User: The target is a type II toxin-antitoxin system VapC family toxin from Brevundimonas faecalis, and the binder is a minibinder of 89 residues.
Target sequence: MTPDRFVVDASVLGAAFFNEADSEKARAFLRRGPSLIAPDLLQLQIAEIAAGKIRRQEASIEVGRRATDMVTEFVQRLTPMGALTTQAFDLAARHQMPIQDAVYLALAEAEGCILITLDQSLARAASAAGLGALVQPLEE
Starting binder sequence: MSERAKLLFEAFEKAEDELDEKNKERLKRIREKVKKALEENPGKDPAPKLRIIRIAVRILAFMETKADEKLIDFLEAYLDELIKELKKQ

Co-folded model of the target and the binder:
């Protein structure tokens, strides 16, 4: 089965654009040109990551702006959050997970795609909910 | 397509006046790489070519903001993969 299409979350793209422990791992994954999809929430979450980095003086405003603008170039399709909200609510309420994580899991389930993430908390929440098969933590 | 490529090269020319010699030479190498890729693959689907142009413009933007060299290296490597994929079509 190739090429696989993956859902990707902001943890991967944030690590690629900003200096983090996982930057090289994220960059290696993205550099291969995988087929990626995401909810349109992705870009807002990158902006939030950038804003936090800027507040901590770990990134410049200009780099943050450019990263926020560019992240969609790595993604073949952005799914409107509105199309995912009801399923995401059901997942979040049933499994007591953050709604933002549930949006990504809802997309993964709807598309039959694995979610690639660097967020260990999301991976644990999915596993605890019996949804571990939908999530693959990004490994070296 | 040639209009989008023309705009890209005009942006590169403007930026060369403001970059140091090292980054100016890097920009020239990226420009040559893109120009060659676009010229050697005529008549192909325009979408991959437009994506290459967009990525090149964004690399320029990061260089103008003096972004970390490892980030620029990553973005250029990504551009190289897009060019490689174009040549396989």
């Amino acid at each position: 089965m190739t090429p696989d299409r993956f859902v990707v979350d902001a943890s991967v793209l944030g690590a690629a654009f900003f200096n983090e422990a996982d930057s090289e791992k994220a960059r290696a994954f993205l550099r291969r040109g995988p087929s990626l999809i995401a909810p349109d929430l992705l870009q807002l979450q990158i902006a939030e990551i950038a804003a936090g980095k800027i507040r901590r003086q770990e990134a410049s405003i200009e780099v943050g702006r450019r990263a926020t603008d560019m992240v969609t170039e790595f993604v073949q399709r952005l799914t409107p959050m509105g199309a995912l909200t009801t399923q995401a609510f059901d997942l979040a309420a049933r499994h007591q997970m953050p709604i933002q994580d549930a949006v990504y899991l809802a997309l993964a389930e709807a598309e039959g795609c694995i979610l690639i993430t660097l967020d260990q908390s999301l991976a644990r929440a999915a596993s605890a909910a019996g949804l571990g098969a939908l999530v693959q933590p990004l490994e070296e | 397509m040639s209009e989008r490529a023309k705009l890209l090269f005009e942006a590169f020319e403007k930026a060369e006046d403001e970059l140091d010699e090292k980054n100016k030479e890097r920009l020239k190498r990226i420009r040559e790489k893109v120009k060659k890729a676009l010229e050697e693959n005529p008549g192909k689907d325009p979408a991959p070519k437009l994506r290459i142009i967009r990525i090149a413009v964004r690399i320029l933007a990061f260089m103008e903001t003096k972004a970390d060299e490892k980030l620029i290296d990553f973005l250029e490597a990504y551009l190289d993969e897009l060019i490689k994929e174009l040549k396989k079509q």
All structures and binding outcomes discussed here are computed predictions, not measurements. The first step is a single substitution in the binder's helix 2, L to A at position 27. What does it do?

Reply: It is predicted to be advantageous, so A27 is carried forward. Neither the old leucine nor the new alanine has a steady contact with the target. The one gain is elsewhere, where the binder's L75 now also rests against the target's F74. The contacts don't show how position 27 would bring that about.

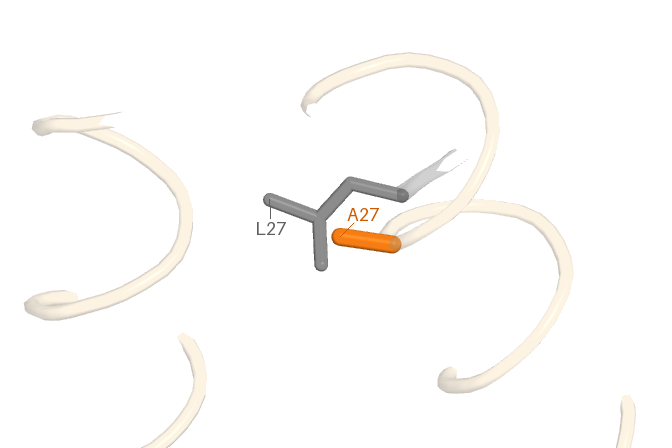
L to A at position 27 of the binder, with the old side chain in gray and the new one in orange; no target residue (blue) is close enough to be drawn. Here and below, any dashes link polar atoms that lie close in one sampled model; the discussion ignores those that don't recur across predictions.

User: The next step starts from that design and changes F to I at position 74, in helix 4. How does it fare?

Reply: Very badly: the substitution is computed to be highly unfavorable, and the best design so far stays as it was. The binder's F74 lies against the target's A16, R27, L30, R31 and F74. With I74, the prediction no longer settles on a reliable binding pose, so no new contacts can be read. A likely reason is that isoleucine is smaller and lacks the aromatic ring that filled this site.

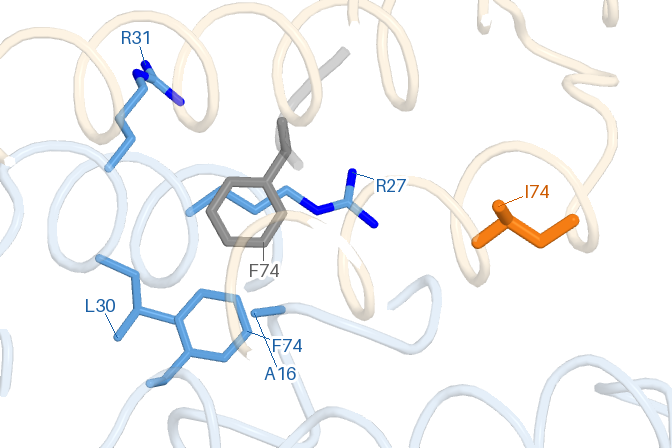
F to I at position 74, laid onto the earlier design's pose, with the target's A16, R27, L30, R31 and F74.

User: Now four substitutions together: R to E at position 58, F to M at 62, F to H at 74 and Y to S at 78. What happens?

Reply: The set is expected to hurt badly, and none of it is kept. In helix 3, R58 forms a salt bridge with the target's E73 and a hydrogen bond to the backbone of D69, while F62 covers F17, R66, A67 and M70. In helix 4, the binder's F74 fills its usual site and Y78 touches the target's L30 and F74. The variant has no dependable pose. E58 would put a negative charge near the target's acidic E73, which probably doesn't help, but the step can't divide the blame among the four.

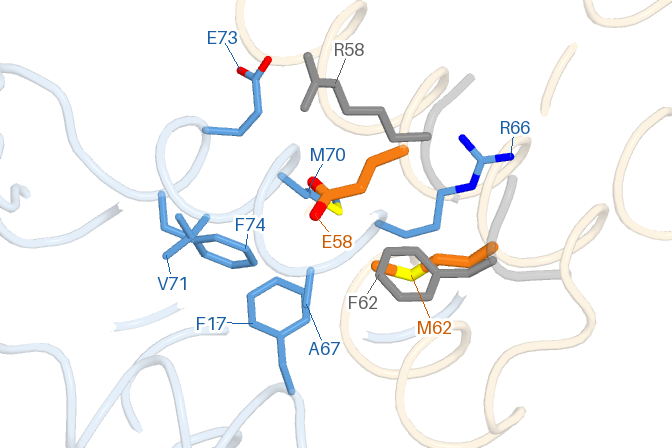
R to E at position 58 and F to M at position 62, laid onto the earlier design's pose, with target residues including F17, R66, M70 and E73.

User: What about a single substitution in helix 4, A to L at position 77?

Reply: The modelled interface deteriorates sharply, and A77 stays. That small alanine sits against the target's R31. The leucine variant gives no trustworthy pose, so its own contacts are unknown. Leucine is bulkier, and the space here may be too tight for it.

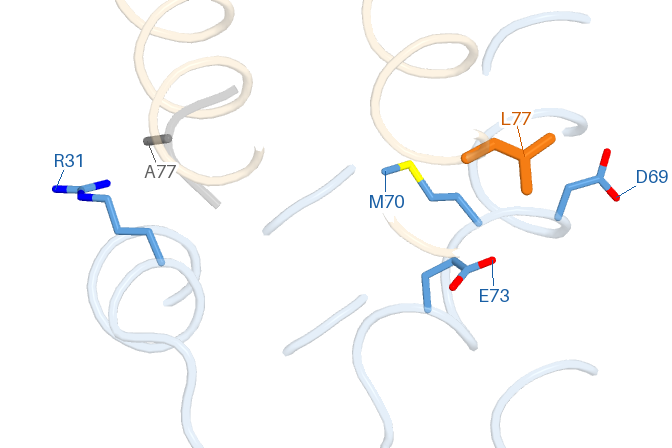
A to L at position 77, laid onto the earlier design's pose, with the target's R31, D69, M70 and E73.

User: The next step makes four substitutions in helix 4: K to E at position 70, F to Y at 74, Y to H at 78 and E to K at 85. Does the combination work?

Reply: No, it is predicted to be severely damaging and is dropped. Before the change, K70 only grazes the target's E24 and R27, and E85 only grazes R32 and G33. The binder's F74 and Y78 have the fuller contacts, both of them reaching the target's L30 and F74. The predicted pose is lost. Y74 keeps an aromatic ring but adds a polar group in a largely nonpolar site, which may contribute; the step doesn't isolate it.

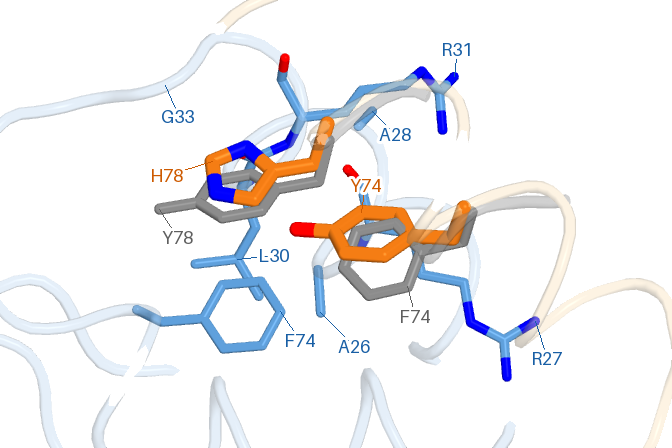
F to Y at position 74 and Y to H at position 78, laid onto the earlier design's pose, with target residues including R27, L30, R31 and F74.

User: Then R to N at position 51, R to T at 54, F to M at 74 and E to Y at 85. What is the outcome?

Reply: Affinity is expected to fall a long way, so the best design so far is unchanged. In helix 3, R51 hydrogen-bonds to the backbone of the target's E73, and R54 forms a salt bridge with the same residue. Neither N51 nor T54 carries a positive charge, so that salt bridge can't be kept. M74 and Y85 change helix 4 as well, and with no firm pose the four effects can't be separated.

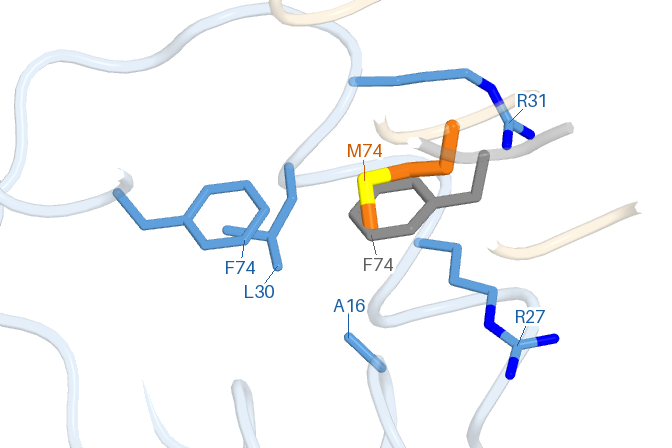
F to M at position 74, with the target's A16, R27, L30, R31 and F74.

User: Next is K to D at position 70, alone. What does reversing that charge do?

Reply: Almost nothing: the substitution is predicted to be tolerated, without a gain, and K70 stays in the best design so far. K70 is at the edge of the interface, lightly touching the target's E24 and R27. D70 keeps only a light touch on R27. With so little contact on either side, a small effect is unsurprising.

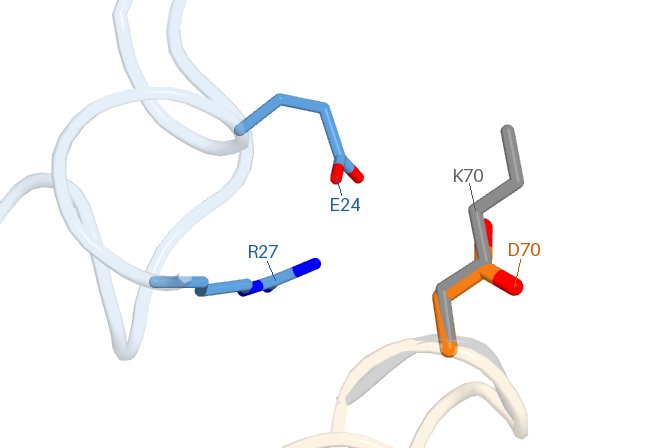
K to D at position 70, with the target's E24 and R27.

User: Three substitutions in helix 4 come next: L to F at position 71, L to A at 75 and E to D at 81. Do they improve the design?

Reply: They are computed to be unfavorable, and the design goes back to L71, L75 and E81. F71 still rests against the target's F17, as L71 did. A75 loses the contacts with F17 and F74 and keeps only a slight one with M70, as expected from a much smaller side chain. D81 swaps contact with R32 for a salt bridge with R31, and the binder's D68 gains a hydrogen bond to N19. Against that, I55 loses M70, F62 loses F17, and R58 loses its hydrogen bond to the backbone of D69.

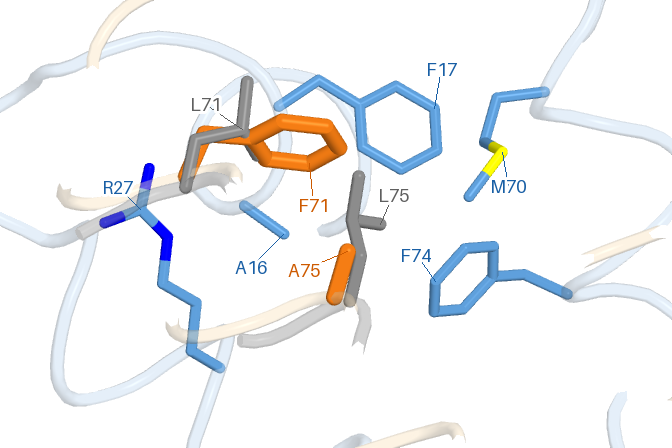
L to F at position 71 and L to A at position 75, with the target's A16, F17, R27, M70 and F74.

User: What about A to P at position 61, F to Q at 62, E to Q at 64 and E to D at 81?

Reply: This step is predicted to be heavily damaging, and all four are discarded. A61 sits on the target's R66, E64 lightly touches R66, and E81 lies against R32. F62 has the broadest contact, with F17, R66, A67 and M70. No credible pose remains. Proline commonly disrupts a helix, and position 61 is within helix 3, so P61 is one plausible culprit among the four.

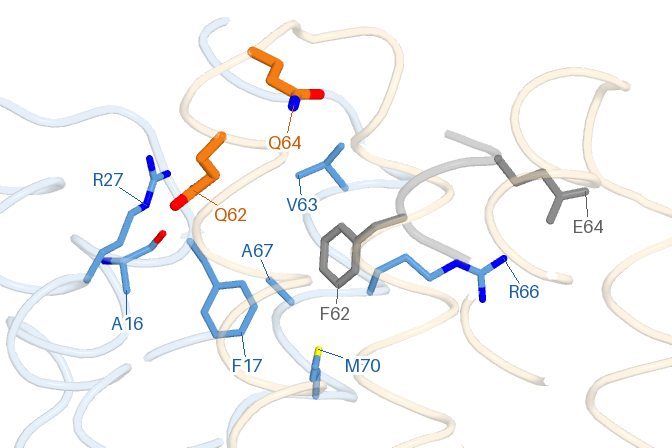
F to Q at position 62 and E to Q at position 64, laid onto the earlier design's pose, with target residues including F17, R66, A67 and M70.

User: Now a step with larger aromatics: F to W at position 62, E to W at 64 and F to W at 74, along with Y to D at 78. How does it do?

Reply: The modelled interface breaks down, and the previous residues stay. F62 and the binder's F74 each contact several target residues, and Y78 touches the target's L30 and F74. None of these contacts can be traced in the variant, because its pose is unreliable. The tryptophans may be too large for sites that hold phenylalanine, but D78 and W64 came with them, so that remains a guess.

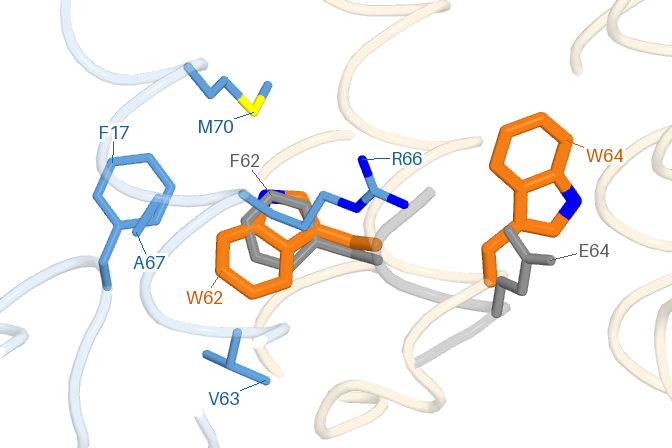
F to W at position 62 and E to W at position 64, laid onto the earlier design's pose, with the target's F17, V63, R66, A67 and M70.

User: F to W at position 62 appears again, this time with A to E at 67 and L to M at 71. Is the result different?

Reply: It isn't; the trio is expected to reduce affinity greatly, and it is not adopted. F62 keeps its role against F17, R66, A67 and M70 of the target. A67, in the loop between helices 3 and 4, has only a light contact with V63, and L71 rests on F17. W62 has now been in two failed sets, which counts against it without proving it the cause.

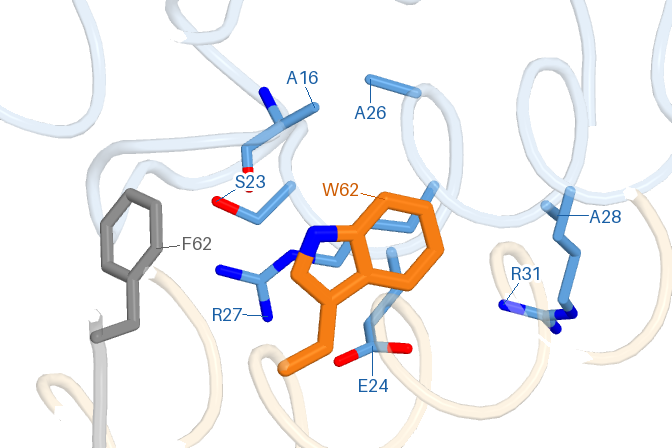
F to W at position 62, laid onto the earlier design's pose, with target residues including A16, E24, R27 and R31.

User: Next, a small trim in helix 3: I to V at position 55. Does it matter?

Reply: Hardly. The substitution is predicted to be tolerated, and I55 remains. I55 touches the target's M70 and E73, while V55 keeps only E73, perhaps because valine is slightly shorter. Elsewhere, Y78 gains a hydrogen bond to the backbone of E73 but loses its contact with L30.

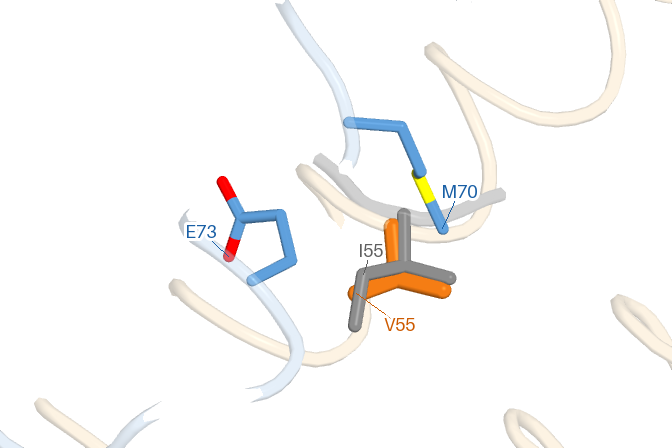
I to V at position 55, with the target's M70 and E73.

User: What follows from A to G at position 61, A to G at 77 and E to K at 85?

Reply: The modelled interface improves, and all three substitutions are carried forward. G61 makes a hydrogen bond from its own backbone to the target's R66. G77 keeps only a faint contact with R31. K85 goes from grazing R32 and G33 to a hydrogen bond with the backbone of G33 and closer contact there. T65 also gains R66, while R58 loses its hydrogen bond to the backbone of D69. The contacts at 61 and 85 look helpful, but the three were not tested apart.

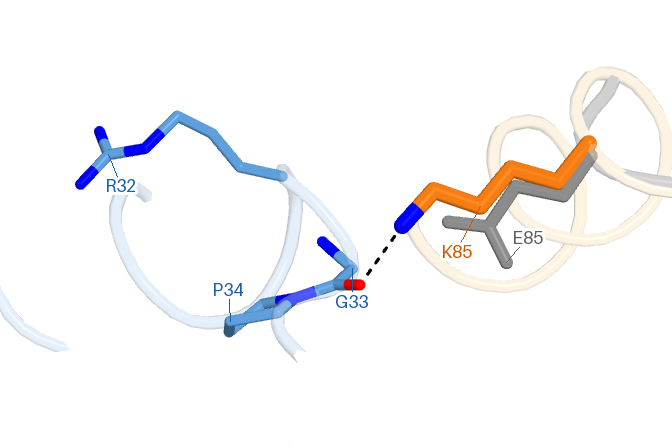
E to K at position 85, with the target's R32, G33 and P34.

User: From that new design, the step is F to G at position 62, F to H at 74, L to V at 75 and Y to R at 78. What is predicted?

Reply: A drastic loss, so the best design so far stands. The four original side chains together cover much of the target's surface from F17 to M70 and F74. G62 has no side chain to replace the phenylalanine ring, which probably costs contact with F17, R66, A67 and M70. The pose is not dependable, and the other three substitutions may matter just as much.

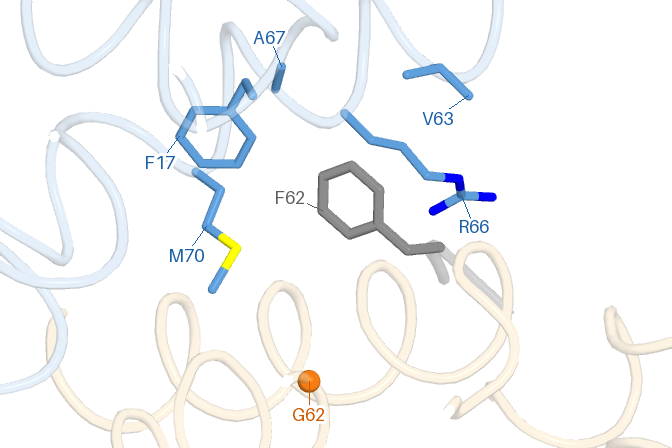
F to G at position 62, laid onto the earlier design's pose, with the target's F17, V63, R66, A67 and M70.

User: R to N at position 51 was seen earlier in a group. What does it do alone?

Reply: On its own it is computed to be very unfavorable, and R51 is retained. The arginine's hydrogen bond to the backbone of the target's E73 disappears, and N51 has no steady contact in its place. Asparagine is shorter, and probably can't reach. Both F62 and L75 also lose contact with F17, while E81 moves from R32 to R31.

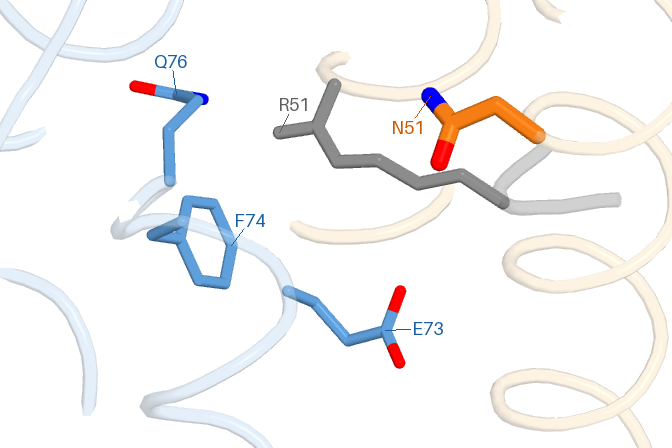
R to N at position 51, with the target's E73, F74 and Q76.

User: And G to D at position 61, F to Q at 74 and G to Y at 77, all together?

Reply: The combination is expected to hurt severely, and it is rejected. It changes the G61 that hydrogen-bonds through its backbone to R66, the F74 that fills the site around the target's A16, R27, L30 and F74, and the G77 that just brushes R31. No convincing pose is found. Q74 is polar where the phenylalanine met a mostly nonpolar site, a likely but unisolated problem.

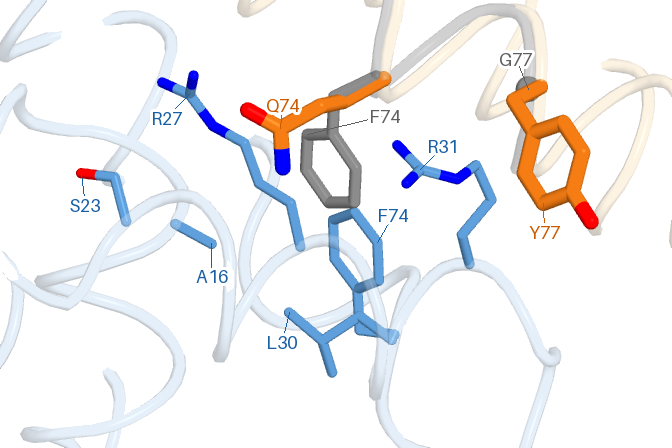
F to Q at position 74 and G to Y at position 77, laid onto the earlier design's pose, with target residues including R27, L30, R31 and F74.

User: Next come R to N at position 51, K to E at 70, G to S at 77 and E to K at 81. Can the others make up for N51?

Reply: Not according to the prediction: the set is damaging, though less drastically than N51 alone, and it is not kept. N51 again lacks the hydrogen bond to the backbone of E73. There are gains: E70 forms a salt bridge with the target's R27, S77 rests against R31, K81 touches R32 and G33, and D68 hydrogen-bonds to N19. They seem to offset the loss only in part.

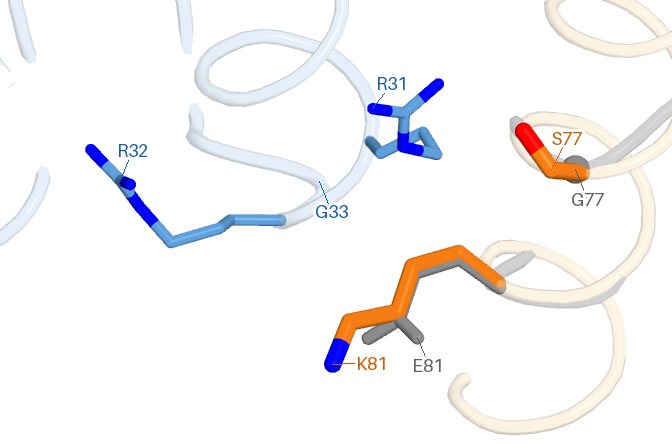
G to S at position 77 and E to K at position 81, with the target's R31, R32 and G33.

User: Now R to H at position 58, T to V at 65, K to D at 70 and E to M at 81. What is the outcome?

Reply: This group is predicted to be advantageous, and all four substitutions are carried forward. H58 gives up the salt bridge with the target's E73 and sits against D69 and M70. V65 keeps T65's contacts with E62 and R66, and D70 still only grazes R27. M81 moves from R32 to R31 and G33, and D68 gains a hydrogen bond to N19. L75 loses F17 and the target's F74, and K85 has looser contact with G33. Removing E81's negative charge doesn't obviously explain the gain, since it lay near arginine, and the contacts don't show which substitution matters most.

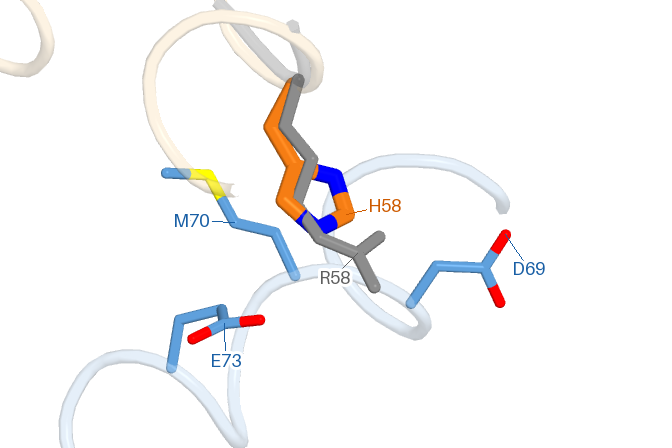
R to H at position 58, with the target's D69, M70 and E73.

User: Then A to E at position 47, at the start of helix 3. Does it add anything?

Reply: No real change is expected: the substitution is tolerated, and A47 stays. Neither residue has a steady contact with the target, which fits the flat result.

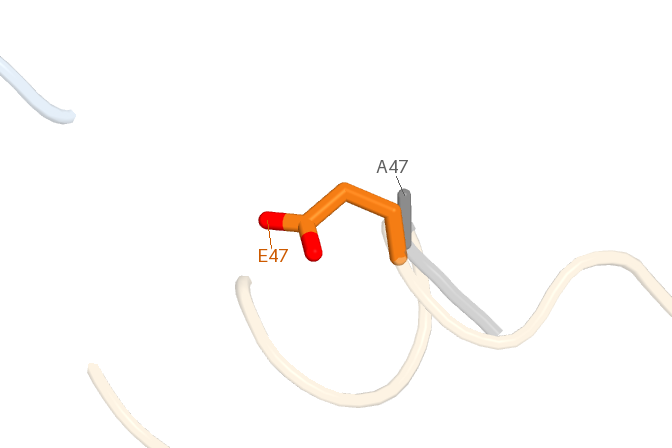
A to E at position 47; no target residue is close enough to be drawn.

User: Which design is the best overall, then?

Reply: It is the one reached with H58, V65, D70 and M81, which also carries A27, G61, G77 and K85. It is predicted to be far better than the starting design, with a confident modelled interface, though whether it really binds is unknown.
Final binder sequence: MSERAKLLFEAFEKAEDELDEKNKERAKRIREKVKKALEENPGKDPAPKLRIIRIAVHILGFMEVKADEDLIDFLEGYLDMLIKKLKKQ

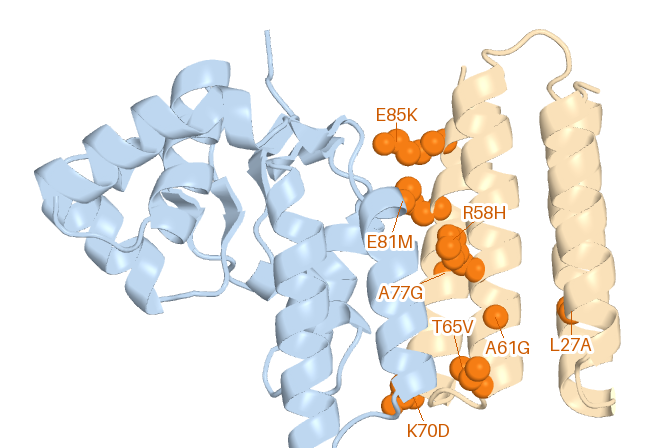
The whole final complex, with the target in pale blue, the binder in pale orange, and the side chains that differ from the start as orange spheres.

User: What does this target want from a binder?

Reply: The predictions favor two neighboring helices, 3 and 4, with large nonpolar side chains at the center and polar contacts around them. Keep F at position 74, against the target's A16, R27, L30, R31 and F74. I fails there alone, and Y, W, M, H and Q all fail in groups. F62, over F17, R66, A67 and M70, also looks important, but its replacements were only tested in groups.

Keep R51 for its hydrogen bond to the backbone of E73; N51 is damaging alone and in company. R54, with its salt bridge to E73, is worth keeping, though its only replacement came in a failed group. Position 58 is more flexible, since H58 is part of an improved set.

L71, L75 and Y78 favor staying as they are, with the doubt that every change there came in a losing group. At position 55, I and V do about equally well.

Position 77 wants a small residue: L is damaging alone, while G belongs to an improved set. G61, V65, M81 and K85 also come from improved sets, so their separate worth is unproven. Position 70 tolerates D, and position 47 tolerates E. A27 helps without touching the target, a reminder that contacts don't explain everything.

Above all, avoid polar or undersized replacements for the central phenylalanines, bulk at position 77, and the loss of R51.